Target, a thioredoxin from Mycobacteriaceae: MTTQDITAERFNETIINNEIVLVDFWASWCGPCRAFAPTFAASSEKHPDVVHAKVDTEAEQQLAAAADIRSIPTLMAFKKGKLVFNQAGALPPAALEELVQKVKEFDIDAAMAEQENGQPE

Starting binder, a nanobody: QVQLVESGGGLVQPGGRLRLSCAASGFTSGITLMQWYRQSPGTERELVAAIDTFNGETDYGDSVKGRFTISRDNAKTTVYLEMNSLKPEDTATYYCSAIADLKRYWGRGTQVTVSS

Predicted starting complex, target first:
């Protein structure tokens, strides 16, 4: 079992101390959240190098508000402490796997660089 | 369709001020980062300012620190660049940029000219 239930107190340290963190914002009354949980858990088993965190929005109402959660489930991804993915709704297993690969490949340092060559297209 | 539309550019005297706006529309995934870049002829494009959409943290290029401020509106669909104490060196095309779904998007740019 590799998913982690995290509280508001541990949220920032989790994001900062791990290179890649996925966060599933959920609640027990949310049918789609419960349906997504097995997909998220399977991903955590396949990718032990990626933190799979779960935030119960009923228990962590202030964190959910600060994160601007307007519907659940919502999936966020953080890389090197920065938000890199934010989407309401569950993902099918193939889409979640694709997301993990895209996050691993995403160059956040280049995205924050002071210079880029060429003109935008 | 995804769009970033800049506005607010123009001609201004040294020491003047301008406010640029960038309106984002058509995004189905949440925007995670919004930035302003600028480029003048013969130079590389440079980062001017960035704002993280999760926690609101901002970052600035060294040449504009203390003079420029990036912010977002309450609806979080528009980003602004307040430019104060403008110098001729600030003359450039200013581009809005956003990252969503791990992809970078660019606006078309708005011209800022600082000249007597």
């Amino acid at each position: 079992m590799t998913t982690q239930d995290i509280t508001a107190e541990r949220f920032n340290e989790t994001i900062i101390n791990n290179e890649i963190v996925l966060v599933d914002f959920w609640a027990s009354w949310c049918g789609p959240c419960r349906a997504f949980a097995p997909t998220f858990a399977a991903s955590s088993e396949k990718h032990p190098d990626v933190v799979h965190a779960k935030v119960d929005t009923e228990a962590e109402q202030q964190l959910a508000a600060a994160a601007d959660i307007r519907s659940i489930p919502t999936l966020m991804a953080f890389k090197k402490g920065k938000l890199v993915f934010n989407q309401a709704g569950a993902l099918p297993p193939a889409a979640l796997e694709e997301l993990v690969q895209k996050v691993k490949e995403f160059d956040i340092d280049a995205a924050m660089a002071e210079q880029e060559n060429g003109q935008p297209e | 369709q995804v769009q970033l539309v800049e506005s607010g550019g123009g001609l201004v005297q040294p020491g003047g001020r301008l406010r640029l706006s960038c309106a984002a529309s058509g995004f189905t995934s949440g925007i995670t980062l919004m930035q302003w870049y600028r480029q003048s002829p013969g130079t590389e494009r440079e980062l001017v300012a960035a704002i993280d959409t999760f926690n609101g943290e901002t970052d600035y290029g060294d040449s504009v620190k203390g003079r420029f401020t990036i912010s977002r509106d309450n609806a979080k669909t528009t980003v602004y660049l307040e430019m104060n104490s403008l110098k001729p060196e600030d003359t450039a095309t200013y581009y809005c940029s956003a990252i969503a779904d791990l992809k970078r998007y660019w606006g078309r740019g708005t011209q800022v000219t600082v000249s007597s």

The site spans the target's strand residues K82 to Q87, a nearby patch including F11, A67 and F78, and helical residues between L99 and Q115. Numbering runs sequentially along each chain, not by an antibody scheme. All structures and binding changes here come from computational modelling, not measurement. Each trial is compared with the reference, the best design so far.

## Trial 1

Binder L33, in CDR1, rests against target M112. What does L33K do?

Prediction: Binding is much weaker, and the starting design remains the reference. The binder cannot be placed reliably. A charge probably suits the nonpolar methionine poorly.

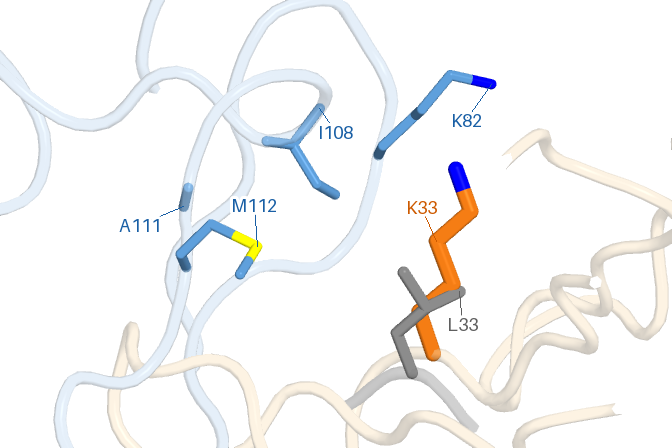
L33K near target K82, I108, A111 and M112, with the old side chain gray, the new one orange and target residues blue. Only one of the repeated predictions is pictured each time, with dashes for its possible hydrogen bonds; the text goes by what most predictions agree on, which may be fewer bonds.

## Trial 2

In CDR1, binder T28 has no lasting target contact, while T32 lies against target L83, V84 and F85. How does T28I+T32V fare?

Prediction: It ranks lower and is dropped. I28 makes no lasting contact either, and V32 keeps the same neighbors. However, binder G30 loses its backbone hydrogen bond to target N86, and binder I99 leaves target F106. Neither substitution can be blamed alone.

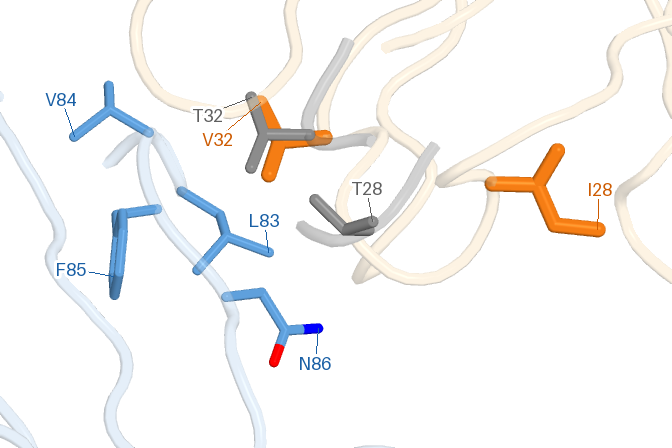
T28I+T32V with target L83, V84, F85 and N86.

## Trial 3

Binder S29 hydrogen-bonds to target Q87, and G30 pairs backbone to backbone with target N86. What follows from S29P+G30R in CDR1?

Prediction: Affinity is much higher, and this becomes the reference. P29 sits against target F85 and Q87. R30 keeps the N86 bond and adds a salt bridge and a hydrogen bond to target D68, despite the like charge of target R70 nearby. Proline may also stiffen the loop, but the two contributions are not separated.

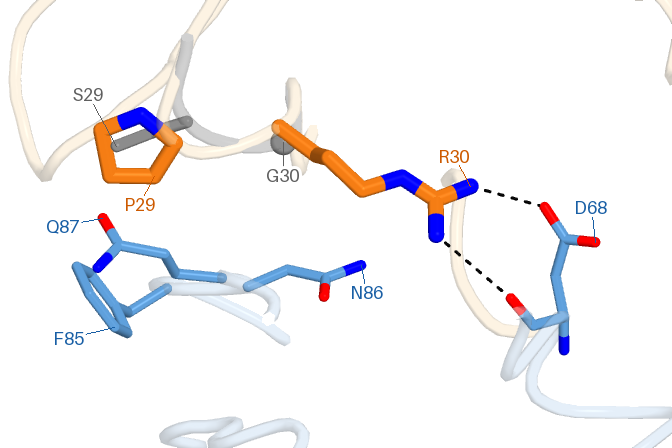
S29P+G30R with target D68, F85, N86 and Q87.

## Trial 4

Binder R30 engages target D68 and N86, while F54, in CDR2, nestles among target F11, A67, M76, F78 and L83. What about R30H+F54V?

Prediction: The calculation strongly disfavors the pair, which yields no dependable complex and is discarded. Valine may underfill the hydrophobic patch, though histidine also lacks arginine's reach and steady charge.

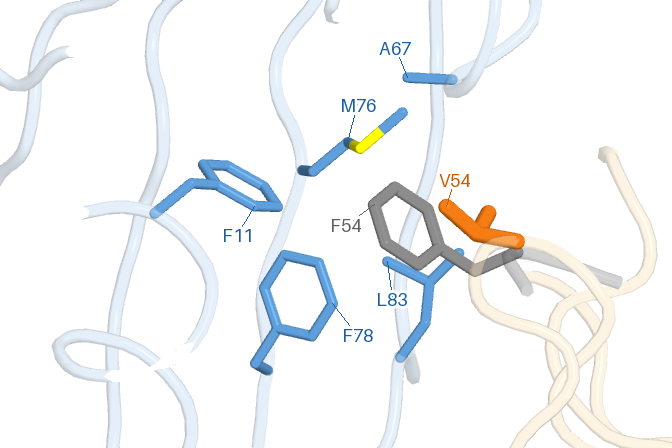
F54V with target F11, A67, M76, F78 and L83.

## Trial 5

Binder L102, in CDR3, contacts target V84, K102, V103 and F106. How does L102W compare?

Prediction: It ranks far lower, so leucine stays. Tryptophan additionally reaches target F85 and L99, but binder T32 loses a hydrogen bond to the backbone of target L83. The bulky ring may disturb the neighboring fit.

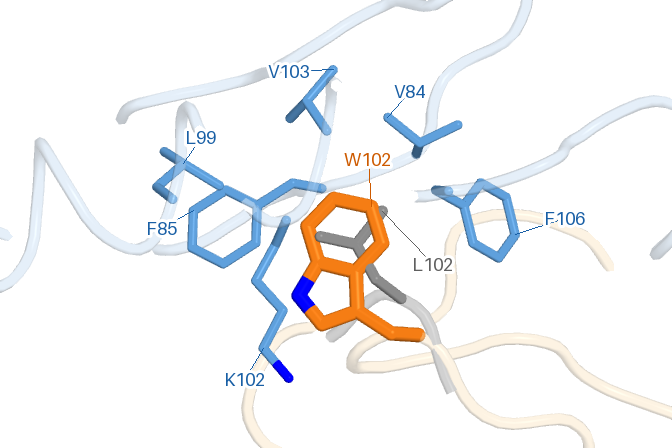
L102W with target V84, F85, L99, K102, V103 and F106.

## Trial 6

Binder T32 lies along target L83 to F85 and hydrogen-bonds to the L83 backbone. What does T32V do alone?

Prediction: It is beneficial and joins the reference. Valine loses the bond but keeps the packing, and a methyl probably suits these nonpolar neighbors better than a hydroxyl. Trial 2's loss may therefore reflect T28I or the earlier loop sequence.

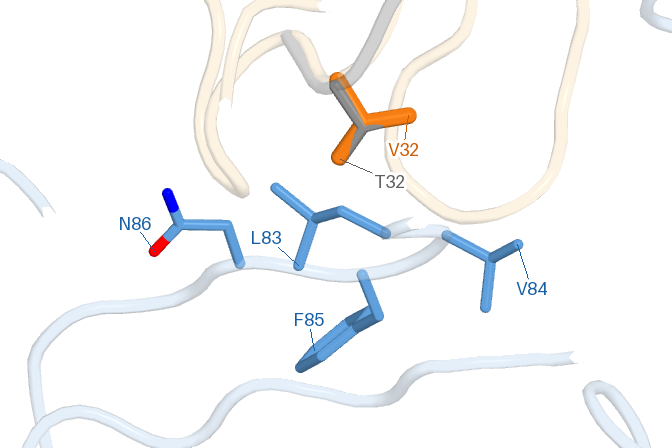
T32V with target L83, V84, F85 and N86.

## Trial 7

Binder F54 occupies the patch around target F11 and F78, and D101, in CDR3, only grazes target F85. What is the effect of F54I+D101N?

Prediction: Binding is far weaker, and the reference stands. The binder's position becomes uncertain. Isoleucine may be a poor stand-in for a flat ring, although removing D101's charge could also matter.

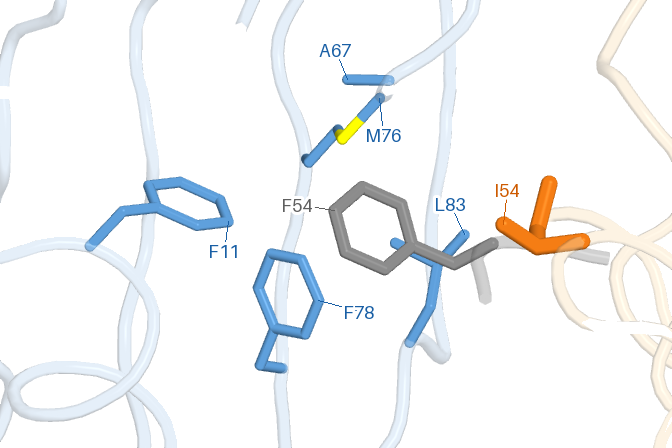
F54I with target F11, A67, M76, F78 and L83.

## Trial 8

Binder L102 sits among target V84, K102, V103 and F106. How is L102H received?

Prediction: It is strongly deleterious and is not kept. No trustworthy binding geometry emerges. A polar ring probably matches this largely nonpolar spot poorly.

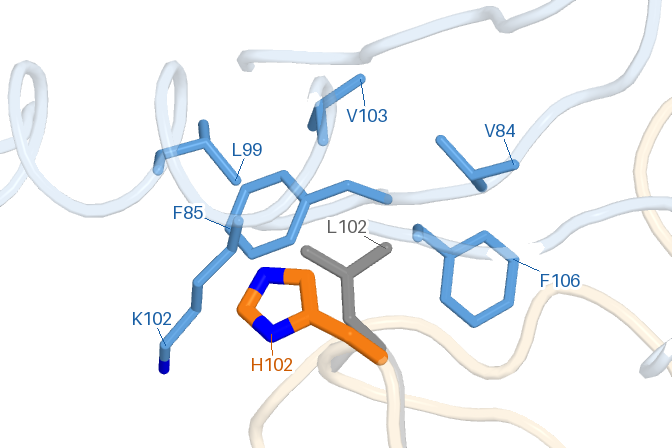
L102H laid onto the earlier design's pose, with target V84, K102, V103 and F106.

## Trial 9

Binder F54 contacts the patch around target F78, and L102 the one around target V103. Where does F54L+L102Y rank?

Prediction: It ranks far below the reference, which is retained. The complex cannot be modelled with confidence. Either substitution could be responsible, though tyrosine fits the pattern of rings faring badly at binder position 102.

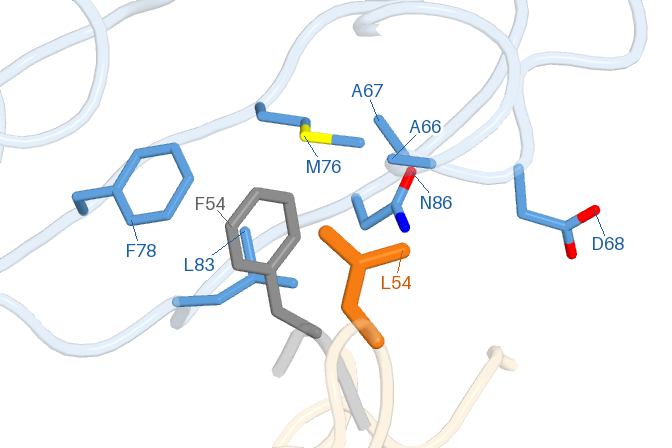
F54L with target A67, M76, F78 and L83 among the surrounding residues.

## Trial 10

Binder D52, in CDR2, just brushes target K82. What happens with D52W?

Prediction: Affinity is higher, giving a new reference. W52 lies against target K82, I108 and M112, probably covering nonpolar surface that aspartate left unused. Binder I99 also meets target F106, and binder R104 gains a salt bridge to target E114.

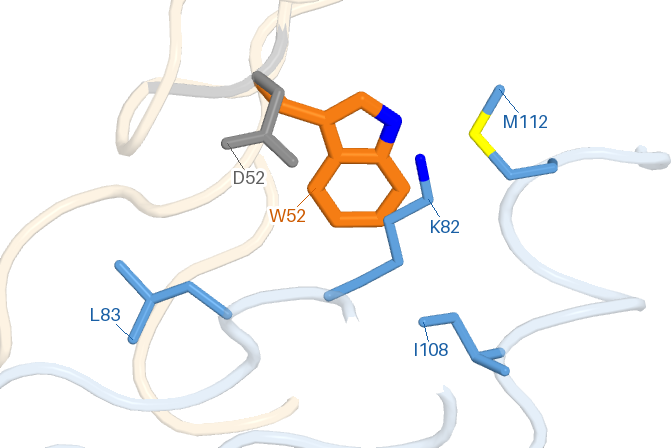
D52W with target K82, L83, I108 and M112.

## Trial 11

Binder T53, in CDR2, makes only glancing contact with target L83. What does T53V bring?

Prediction: It is neutral and is not adopted. V53 has no persistent target contact, suggesting a peripheral position. Binder K76 loses its salt bridge to target D68 without evident cost.

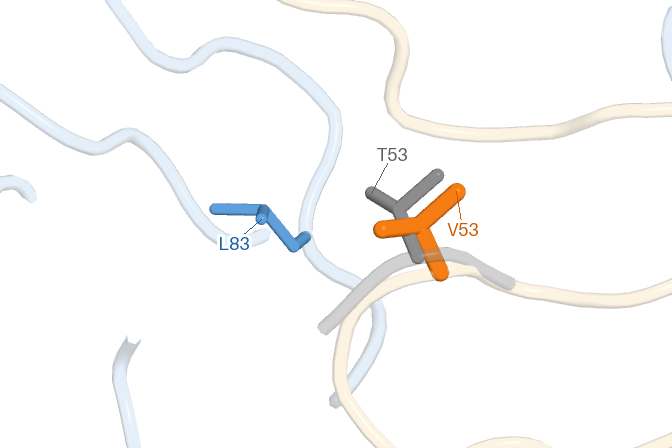
T53V with target L83.

## Trial 12

Binder I99, in CDR3, leans on target F106. How does I99R perform?

Prediction: Binding is weaker, so isoleucine stays. Arginine only skims target F106 and A111, and the binder shifts. Its L33, Q35 and Y37 lose contacts with target M112, A111 and E114, respectively. A compact nonpolar side chain probably seats this region better.

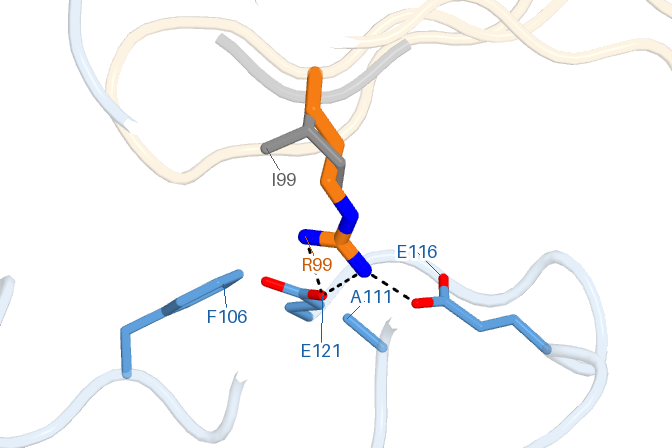
I99R with target F106, A111, E116 and E121.

## Trial 13

Binder W52 touches target K82, I108 and M112. What comes of W52L?

Prediction: Affinity is about the same, and the reference keeps tryptophan. Leucine retains K82 and M112 but not I108. Elsewhere, binder L33 gains target A111, while binder E57 loses its salt bridge to K82. Nonpolar coverage seems to matter more than the ring itself.

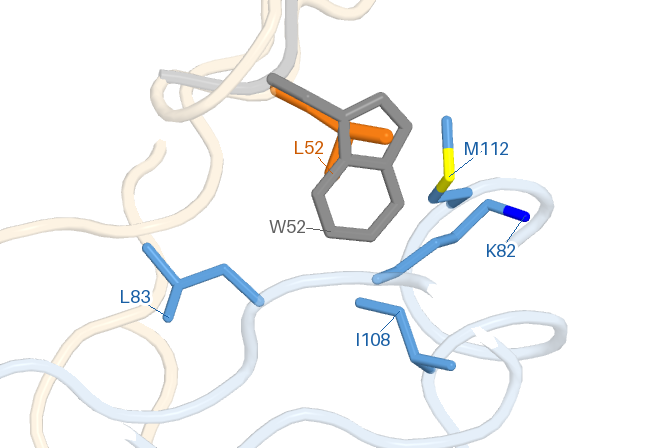
W52L with target K82, L83, I108 and M112.

## Trial 14

Binder W52 covers target K82, I108 and M112, while D101 hardly reaches target F85. What does W52E+D101F do?

Prediction: The pair is heavily disfavored and set aside. E52 forms a salt bridge with K82 and still touches M112, and F101 settles against F85. However, the I108 contact goes, as does that between binder I99 and target F106. Charge beside M112 or bulk at position 101 could be costly, but neither is isolated.

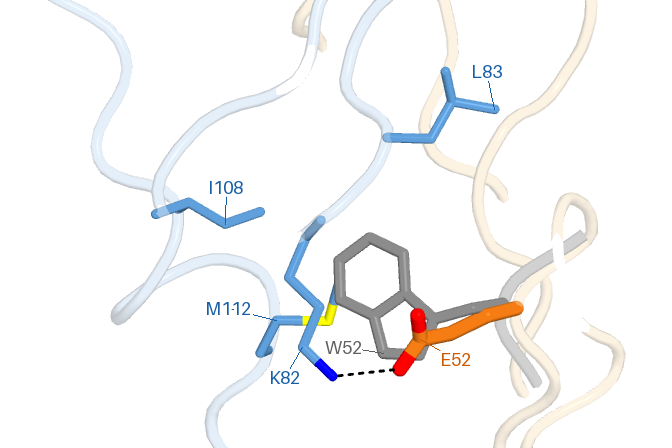
W52E with target K82, L83, I108 and M112.

## Trial 15

Binder Q35, in CDR1, hydrogen-bonds to the backbone of target A111. How does Q35Y rank?

Prediction: It ranks about level, leaving the reference unchanged. Tyrosine instead bonds to the backbone of target M112 and rests against that residue. Binder R45 gains hydrogen bonds, while binder W52 loses M112 and binder R104 loses its bond to A111. These changes appear to cancel.

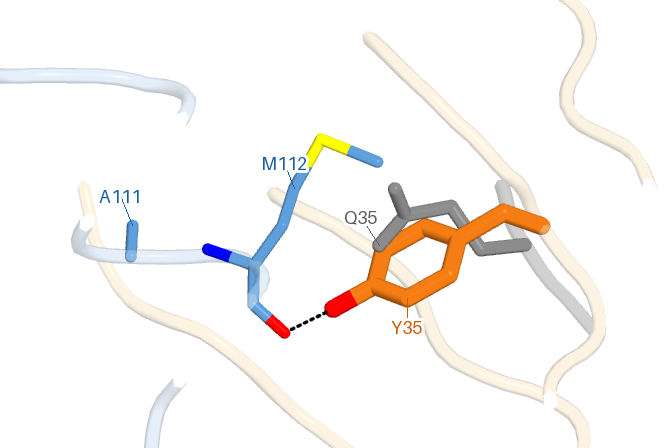
Q35Y with target A111 and M112.

## Trial 16

Binder R30 forms a salt bridge with target D68, lies against target R70 and N86, and bonds to the N86 backbone. What is the result of R30L?

Prediction: Binding is essentially unchanged, and arginine is retained. Leucine keeps the N86 contacts, giving up both the D68 attraction and the R70 repulsion, which may offset each other. The salt bridge thus looks dispensable, hinting that proline or packing against N86 mattered in trial 3.

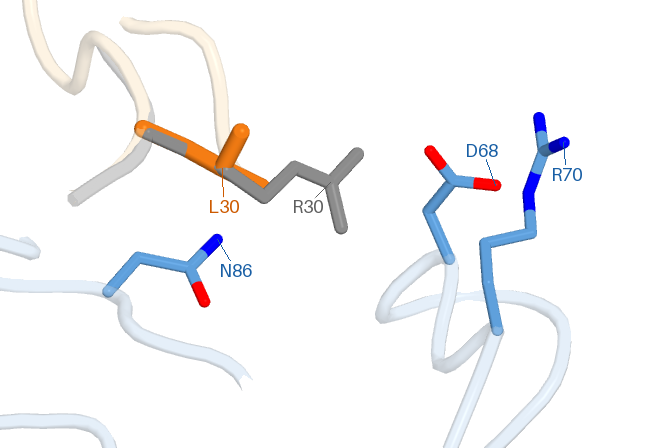
R30L with target D68, R70 and N86.

## The final design

The best design carries S29P+G30R+T32V+D52W. It ranks far higher than the start, and its interface is modelled with confidence.

Final sequence: QVQLVESGGGLVQPGGRLRLSCAASGFTPRIVLMQWYRQSPGTERELVAAIWTFNGETDYGDSVKGRFTISRDNAKTTVYLEMNSLKPEDTATYYCSAIADLKRYWGRGTQVTVSS

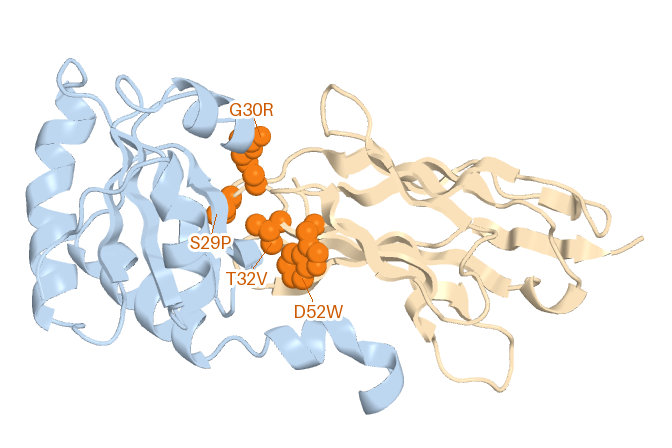
The whole final complex, with the target pale blue, the binder pale orange and side chains that differ from the start as orange spheres.

## What this target wants

The predictions favor nonpolar contact on both sides of the target's K82 to Q87 strand. Along the strand, they favor binder P29 paired with arginine or leucine at 30, a backbone bond to target N86, and valine at 32. Binder position 52 does well with tryptophan or leucine over target K82 and M112.

They also favor keeping binder L33 against target M112, I99 against target F106, and L102 by target V84 and V103. Binder F54 appears to anchor the patch around target F11 and F78, although it was only replaced alongside other substitutions. Binder positions 35 and 53 tolerate the replacements tried.

The calculation disfavors positive charge at binder positions 33 and 99, rings at 102 and, less certainly, smaller side chains at 54. Extra contacts or a new salt bridge do not by themselves ensure stronger predicted binding.